Q: How can a nanobody grip a site where greasy side chains lie among charged ones, and a helix lies beside the edge of a strand?

A: It has to cover the nonpolar surface while giving partners to the polar groups it takes away from water. The target here is a YezG family immunity protein from Pararhizobium. All the structures and binding outcomes that follow come from prediction, not from laboratory measurement.

Q: The target sequence is: MATLDSPAEIYNHVFDALLMLPEGDWLEIHLHADVDDGSVGLTADYRTNTDSTENLDVRKLDHSVSKAIRDLRRIMAGSTGKEWTKAHFLLKRSGEYSVHFD

The starting nanobody is: QVQLVEYGGGSVQAGGYLRLSCVASGSGLFLRTMGWYRQAPGKERELVASITSRGSTNYADSVKGRFTISRDNAKNTVYLQMNSLKPEDTAVYYCAAALGFRSSFDYWGQGTQVTVSS

In silico complex, binder last:
Amino acid sequence: MATLDSPAEIYNHVFDALLMLPEGDWLEIHLHADVDDGSVGLTADYRTNTDSTENLDVRKLDHSVSKAIRDLRRIMAGSTGKEWTKAHFLLKRSGEYSVHFD
Amino acid sequence: QVQLVEYGGGSVQAGGYLRLSCVASGSGLFLRTMGWYRQAPGKERELVASITSRGSTNYADSVKGRFTISRDNAKNTVYLQMNSLKPEDTAVYYCAAALGFRSSFDYWGQGTQVTVSS
Repeated sequence: MATLDSPAEIYNHVFDALLMLPEGDWLEIHLHADVDDGSVGLTADYRTNTDSTENLDVRKLDHSVSKAIRDLRRIMAGSTGKEWTKAHFLLKRSGEYSVHFD
Repeated sequence: QVQLVEYGGGSVQAGGYLRLSCVASGSGLFLRTMGWYRQAPGKERELVASITSRGSTNYADSVKGRFTISRDNAKNTVYLQMNSLKPEDTAVYYCAAALGFRSSFDYWGQGTQVTVSS
């Protein structure tokens, strides 16, 4: 896979991959990443309009997602000087998204 | 809420060209599929072209080779380059967008008129 060069391209890649995981109707998809120098740990779930939360099997995500998230961390460290260790990707059914870093 | 606004419509002579653009409102939007539909008076709305966030395209047979769809994901903008325009291309052109895999589009613009005179 070619290196993704911008946060926008990386977000696009991550969300496109996340859309493939849910098997039913959903209102929100959440991806949580724990990142350090040697690893990326991922968990994911989606939420429905019936107050249920369903776990998603992140093992089904292409390995390029983990690489994209590490690339995002590298790019942001270069531009902001900060190295976050956690990222939370939220995609709503509306297409609105957010990404938060700790 | 997603809002789509079309630009670039107008009048042109047959054989001419136009470029349409459509901007989705707001920051933090992921719209997996964007596209263009058109509707001539008395006719059903028809797909002209669509493009996914990864760049996969689909075109109506009537426009293949003449129209090119493209998008800028960072700007949430989709473009339609219309070359070799014909009077039969006269229609209101609508921008459309969808998040997921549904066959229907979730969001629609108000439309922009394209008129091609002989």

Numbering runs sequentially along each chain, with no antibody scheme. How do the two meet?

A: In CDR1, the binder's Gly28 and Phe30 form backbone hydrogen bonds with the target's strand at Tyr97 and Gly95, while the Phe30 ring lies between helix and strand. Binder Arg32, Ser53 and Arg54 gather around the target's helical Asp16, and CDR3 reaches target Leu19 and the loop containing Arg93. Each candidate is built from and compared with the reference, the best design so far, and every change is in the binder.

Q: What happens with p.Ser53Gly in CDR2 and p.Leu99Arg in CDR3?

A: Predicted binding is far weaker, with no reliable pose. In the reference, Ser53 hydrogen-bonds to target Asn12 and Asp16, and Leu99 nestles against target Leu19, Trp26, Leu91, Arg93 and Gly95. Glycine lacks the hydroxyl, and arginine brings charge to a largely nonpolar patch beside another positive group. Either could be responsible.

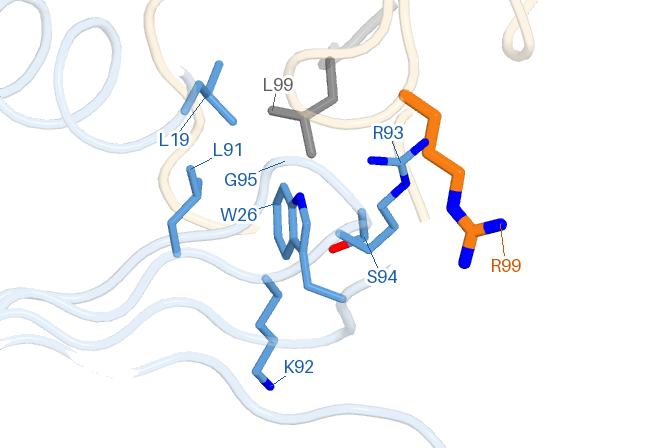
The change p.Leu99Arg is overlaid on the reference pose near target Leu19, Trp26 and Arg93, with the old side chain gray, the new one orange and target residues blue. Each close-up shows one of several predicted models, with close polar atoms joined by dashes; some don't hold up in repeat predictions, and the text doesn't count them.

Q: And p.Phe30Ala in CDR1 with p.Arg54Gln in CDR2?

A: This candidate is predicted to bind much worse, and its placement is uncertain. Alanine cannot fill the space that Phe30 occupies among target Asn12, Phe15, Asp16, Leu91 and Tyr97. Neutral glutamine also cannot keep Arg54's salt bridge to target Asp16, so the cause is not isolated.

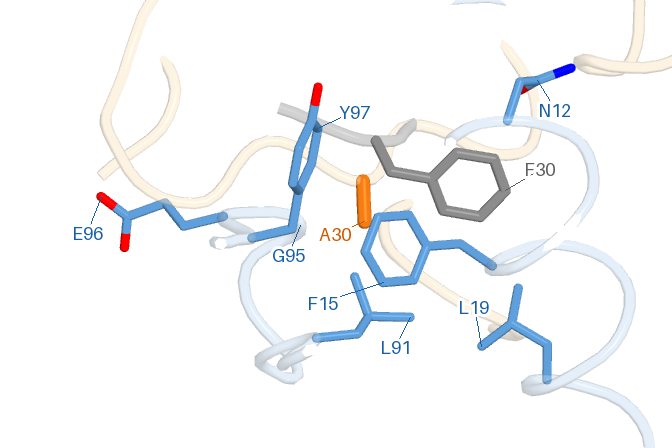
The change p.Phe30Ala is overlaid on the reference pose near target Phe15, Leu91 and Tyr97.

Q: What about p.Leu99Ile alone?

A: Predicted binding is stronger, and this becomes the reference. Isoleucine rests on target Ser94 and Gly95, giving up leucine's reach to Leu19, Trp26 and Leu91. The contacts do not explain the gain, though branching close to the backbone might help shape CDR3.

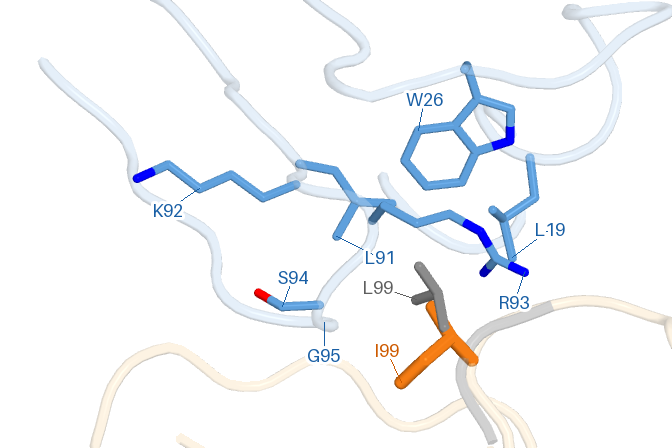
The change p.Leu99Ile is shown with target Leu19, Trp26, Ser94 and Gly95.

Q: How do p.Gly28Pro, p.Arg32Lys, p.Ile99Thr and p.Arg102Ser fare together?

A: They are predicted to bind far worse, and no dependable pose emerges. Proline has no amide hydrogen and restricts the backbone, which could upset Gly28's pairing with target Tyr97. Lysine alters the partner of target Asp16, and threonine makes position 99 more polar. Any relief from removing Arg102's charge near target Arg93 cannot be seen.

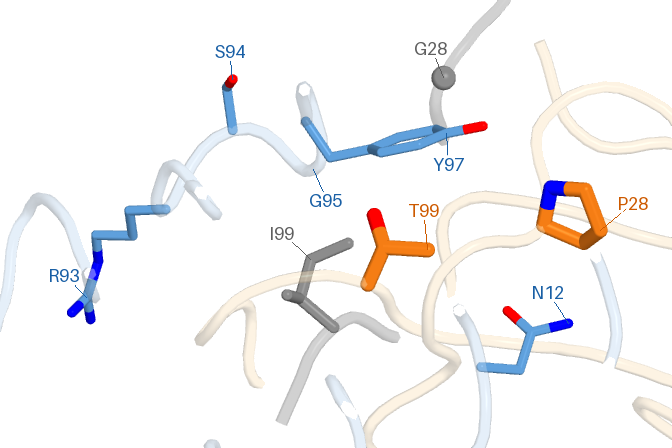
The changes p.Ile99Thr and p.Gly28Pro are shown with target Ser94, Gly95 and Tyr97.

Q: What does p.Phe30Tyr do?

A: Predicted binding is about the same, so the reference stays. The ring keeps its place against target Asn12, Phe15, Asp16, Leu19 and Leu91, and the new hydroxyl hydrogen-bonds to Asp16. That bond may only repay the cost of taking the hydroxyl out of water.

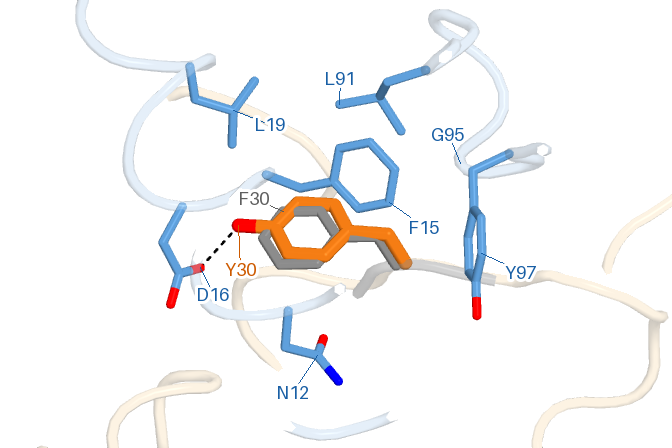
The change p.Phe30Tyr is shown with target Phe15, Asp16 and Leu91.

Q: Suppose p.Leu29Trp in CDR1 comes with p.Phe101Ile in CDR3?

A: The pair is predicted to bind better, and both are carried forward. Leu29 touches only target Glu96, whereas the broad tryptophan ring also covers Ser94 and Gly95. Ile101 keeps phenylalanine's contact with target Met20 but loses Leu19. Wider coverage of the strand edge is a plausible reason, though neither change is tested alone.

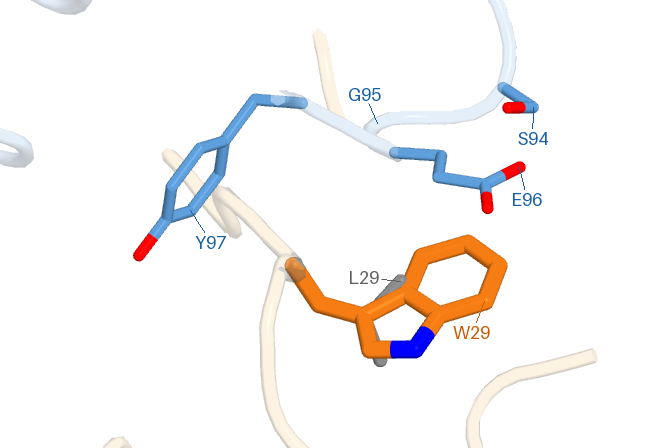
The change p.Leu29Trp is shown with target Ser94, Gly95 and Glu96.

Q: What comes of p.Phe30Tyr, p.Arg54Ser, p.Ile101Arg and p.Arg102Asp?

A: Predicted binding is stronger, and all four enter the reference. Tyr30 hydrogen-bonds to target Asp16, which loses its salt bridges with binder Arg54 and Arg32. Arg101 lays its long chain across target Leu19 and Met20. Asp102 makes no lasting contact, but the like charge beside target Arg93 is gone, and binder Asp106 now forms a salt bridge with that arginine. Better charge matching may contribute, but the credit belongs to the set.

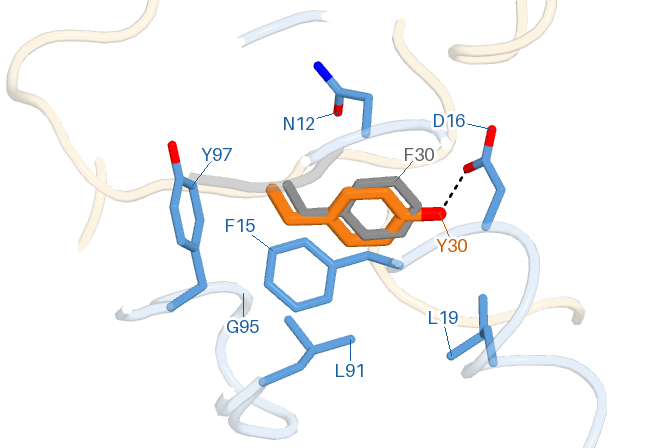
The change p.Phe30Tyr is shown with target Asn12, Phe15 and Asp16.

Q: And p.Ser54Tyr with p.Gly100Tyr, in CDR2 and CDR3?

A: Here predicted binding is much weaker. Tyr54, like serine, only grazes target Asp16. Where Gly100 skims target Leu19 and Arg93, Tyr100 presses on Trp26 and Arg93. Meanwhile binder Arg101 loses target Leu19 and Met20, and Asp106 loses its salt bridge, suggesting that the added bulk displaces CDR3.

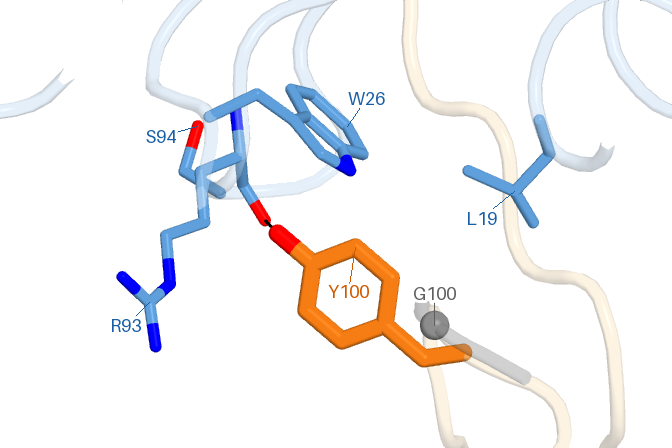
The change p.Gly100Tyr is shown with target Leu19, Trp26 and Arg93.

Q: What about p.Tyr30Arg, p.Ser53Ile, p.Ser54Ala and p.Arg101Asn?

A: The candidate is predicted to bind far worse and has no trustworthy pose. Arginine puts a charge where the ring meets target Phe15 and Leu91, isoleucine cannot keep Ser53's hydrogen bond to target Asp16, and asparagine offers less to target Leu19 and Met20. Ser54 has little contact to lose. These effects cannot be separated.

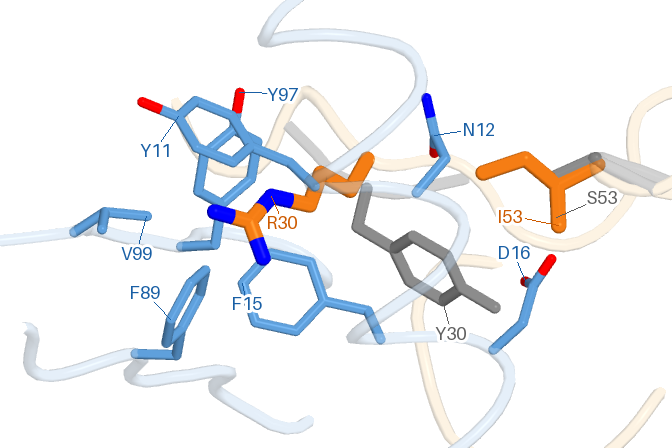
The changes p.Tyr30Arg and p.Ser53Ile are overlaid on the reference pose near target Asn12, Phe15 and Asp16.

Q: How does p.Ile99His compare?

A: It is predicted to bind worse. Histidine keeps isoleucine's contacts with target Ser94 and Gly95 and hydrogen-bonds to the backbone of Arg93. However, binder Asp106 loses its salt bridge to Arg93, and binder Arg32 leaves target Leu19. The new bond seems to cost more than it brings.

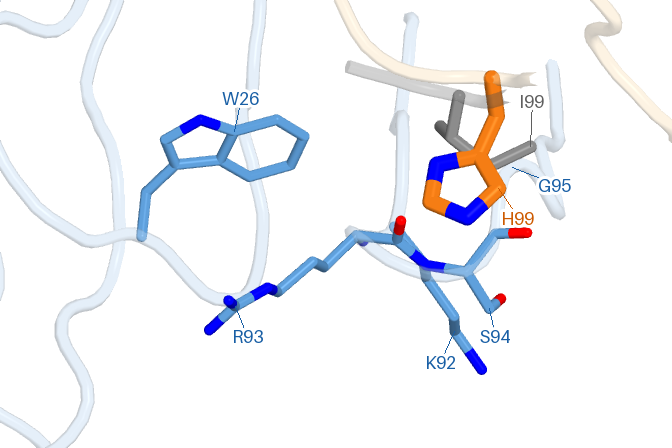
The change p.Ile99His is shown with target Arg93, Ser94 and Gly95.

Q: What follows from p.Tyr30Phe?

A: Predicted binding is weaker. The ring stays put and adds target Leu19, but target Asp16 loses hydrogen bonds from both the tyrosine and binder Ser53, despite regaining its salt bridge with Arg32. The hydroxyl made no clear difference earlier, so its value appears to depend on its neighbors, perhaps on whether Arg54 also serves Asp16.

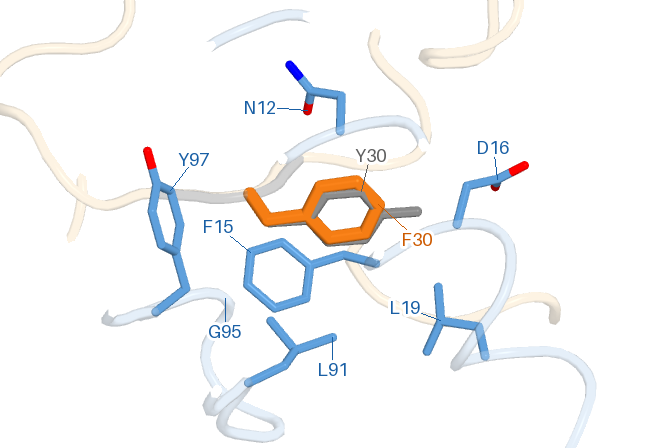
The change p.Tyr30Phe is shown with target Phe15, Asp16 and Leu19.

Q: And p.Gly28Asp, p.Tyr30Asp, p.Ile99Arg and p.Gly100Lys?

A: Together they make predicted binding far weaker, leaving the pose unresolved. Aspartates replace the glycine paired with target Tyr97 and the ring beside target Asp16, while positive side chains replace uncharged ones near target Arg93. Repulsion and lost packing are both plausible causes.

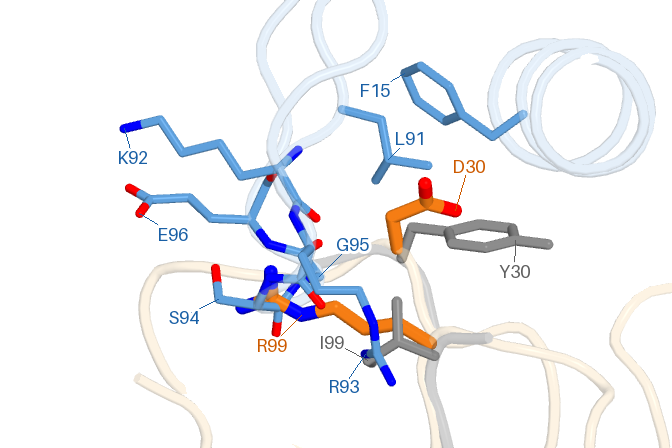
The changes p.Tyr30Asp and p.Ile99Arg are overlaid on the reference pose near target Phe15, Leu91 and Arg93.

Q: What does p.Ser54His do?

A: Predicted binding is essentially unchanged, and serine stays. Both side chains merely brush target Asp16, which suggests that this position now lies at the margin of the interface.

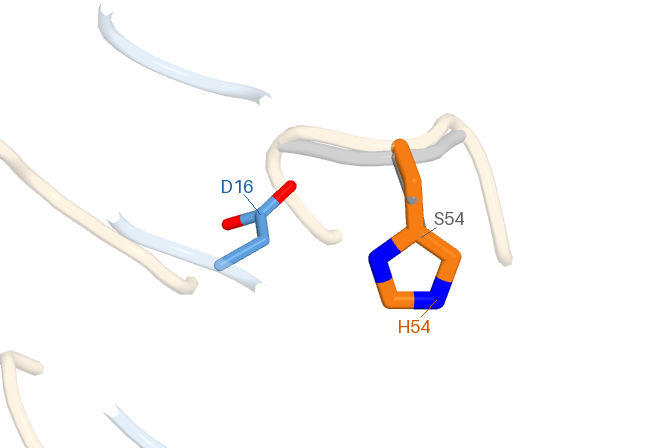
The change p.Ser54His is shown with target Asp16.

Q: How about p.Tyr30Phe with p.Arg32Val, both in CDR1?

A: This pair is predicted to bind far worse, with no settled pose. Phenylalanine alone costs less, so valine probably adds to the damage. It is too short to mimic Arg32 on target Leu19, and cannot offer target Asp16 a salt bridge once the tyrosine hydroxyl is gone.

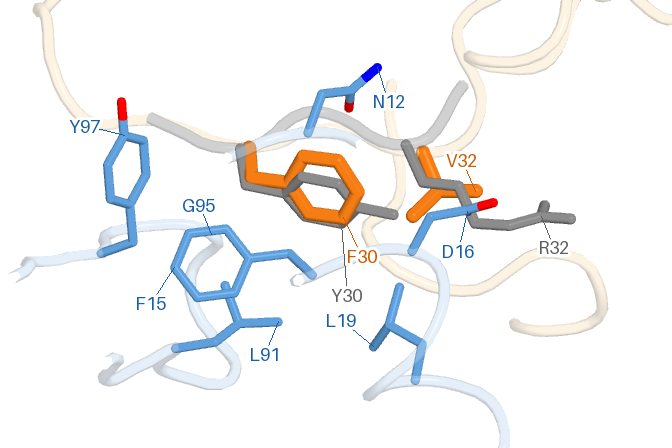
The changes p.Tyr30Phe and p.Arg32Val are shown with target Asp16, Leu19 and Leu91.

Q: And p.Gly100Ala with p.Asp106Tyr, both in CDR3?

A: Predicted binding is much weaker. Ala100 still skims target Leu19 but no longer Arg93, and Tyr106 finds no stable partner in place of the salt bridge to Arg93. Losing that charge pair is a likely cause, although the loop may also need glycine's flexibility.

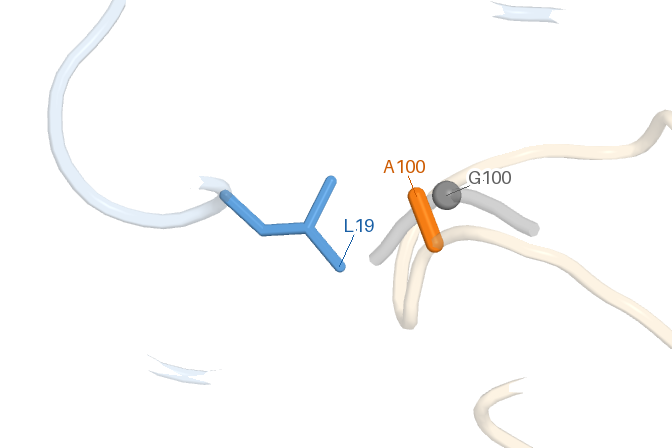
The change p.Gly100Ala is shown with target Leu19.

Q: What happens with p.Ser53Asn and p.Arg101Lys?

A: The candidate is predicted to bind about as well, so neither change is kept. Asparagine reproduces serine's contact with target Asn12 and its hydrogen bond to Asp16. Lysine holds target Met20 but not Leu19, and binder Trp29 slips off target Ser94. Similar chemistry appears to be tolerated at both positions.

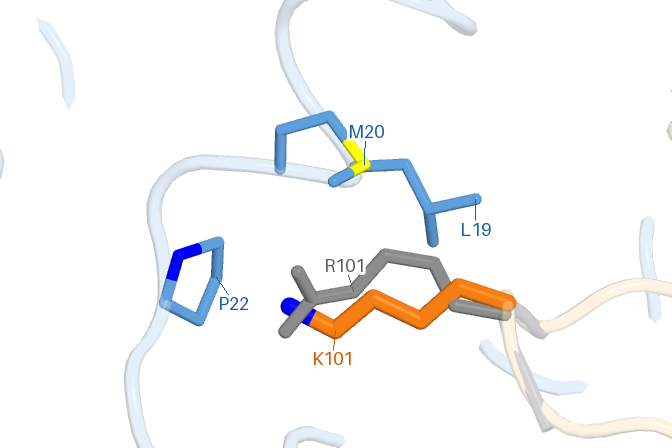
The change p.Arg101Lys is shown with target Leu19, Met20 and Pro22.

Q: What about p.Asp106Glu?

A: Predicted binding is stronger, making this the reference. The salt bridge to target Arg93 persists, and binder Arg101 gains a hydrogen bond to the backbone of target Met20. Glutamate's extra methylene may let the charges pair while CDR3 settles more comfortably against the helix.

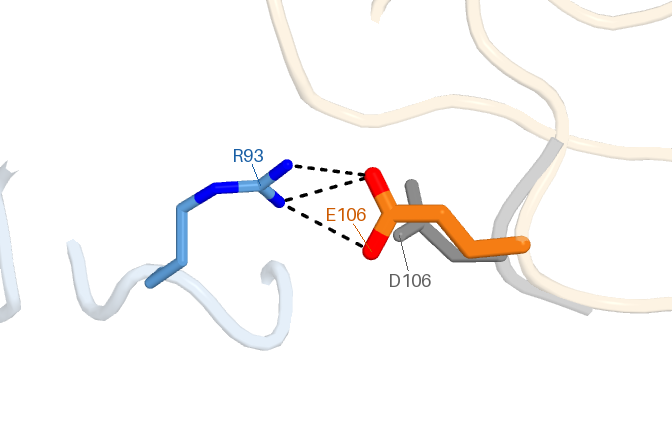
The change p.Asp106Glu is shown with target Arg93.

Q: And p.Arg101Ser?

A: It is predicted to bind worse, so arginine stays. Arg101 lies along target Leu19 and Met20 and hydrogen-bonds to the backbone of Met20 and Pro22, whereas serine hardly reaches this patch. Binder Ser53 also leaves target Asn12, and framework Asn73 leaves target Glu9, suggesting that the whole nanobody shifts.

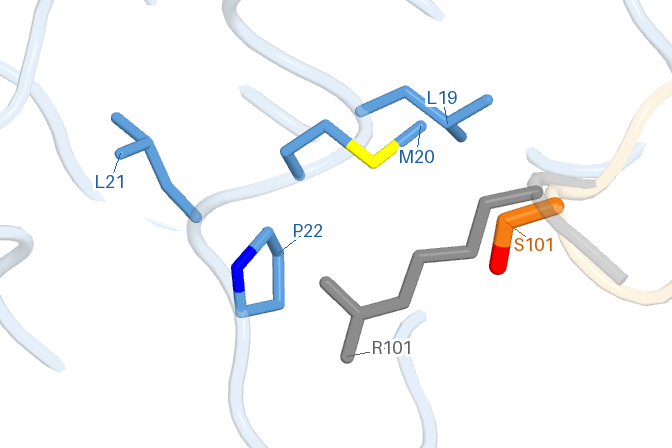
The change p.Arg101Ser is shown with target Leu19, Met20 and Pro22.

Q: Which design is best overall?

A: The reference that gains p.Asp106Glu, which is predicted to bind far better than the start and has a confidently modelled interface. It also carries p.Leu29Trp, p.Phe30Tyr, p.Arg54Ser, p.Leu99Ile, p.Phe101Arg and p.Arg102Asp.

Its sequence is: QVQLVEYGGGSVQAGGYLRLSCVASGSGWYLRTMGWYRQAPGKERELVASITSSGSTNYADSVKGRFTISRDNAKNTVYLQMNSLKPEDTAVYYCAAAIGRDSSFEYWGQGTQVTVSS

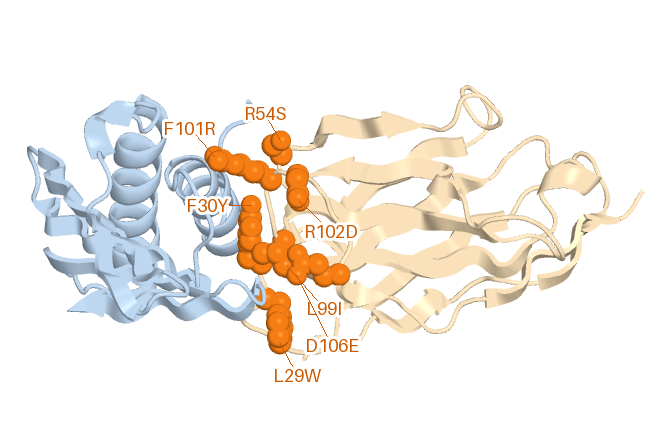
The final complex has the target in pale blue and the binder in pale orange, with side chains that differ from the start as orange spheres.

Q: What does this target want from a binder?

A: The predictions favor a CDR1 that pairs with the target's strand through the backbones of Gly28 and residue 30, with a broad Trp29 over target Gly95 and Glu96. Position 30 suits an aromatic ring against target Phe15 and Leu91, preferably tyrosine in the final setting. Its hydroxyl and a small polar residue at binder position 53 serve target Asp16, while binder Arg32 covers target Leu19 and framework Asn73 meets target Glu9.

In CDR3, they favor isoleucine at 99, glycine at 100, a long basic side chain at 101 over target Met20, and glutamate at 106 facing target Arg93, with Tyr107 bonded to the backbone of target Ser94. Binder position 54 has some latitude.

They disfavor histidine at 99 and serine at 101. On the weaker evidence of combined changes, they also argue against small or charged residues at 30, valine at 32, bulk at 100, added positive charge near target Arg93, and new contacts that cost the salt bridge to that arginine.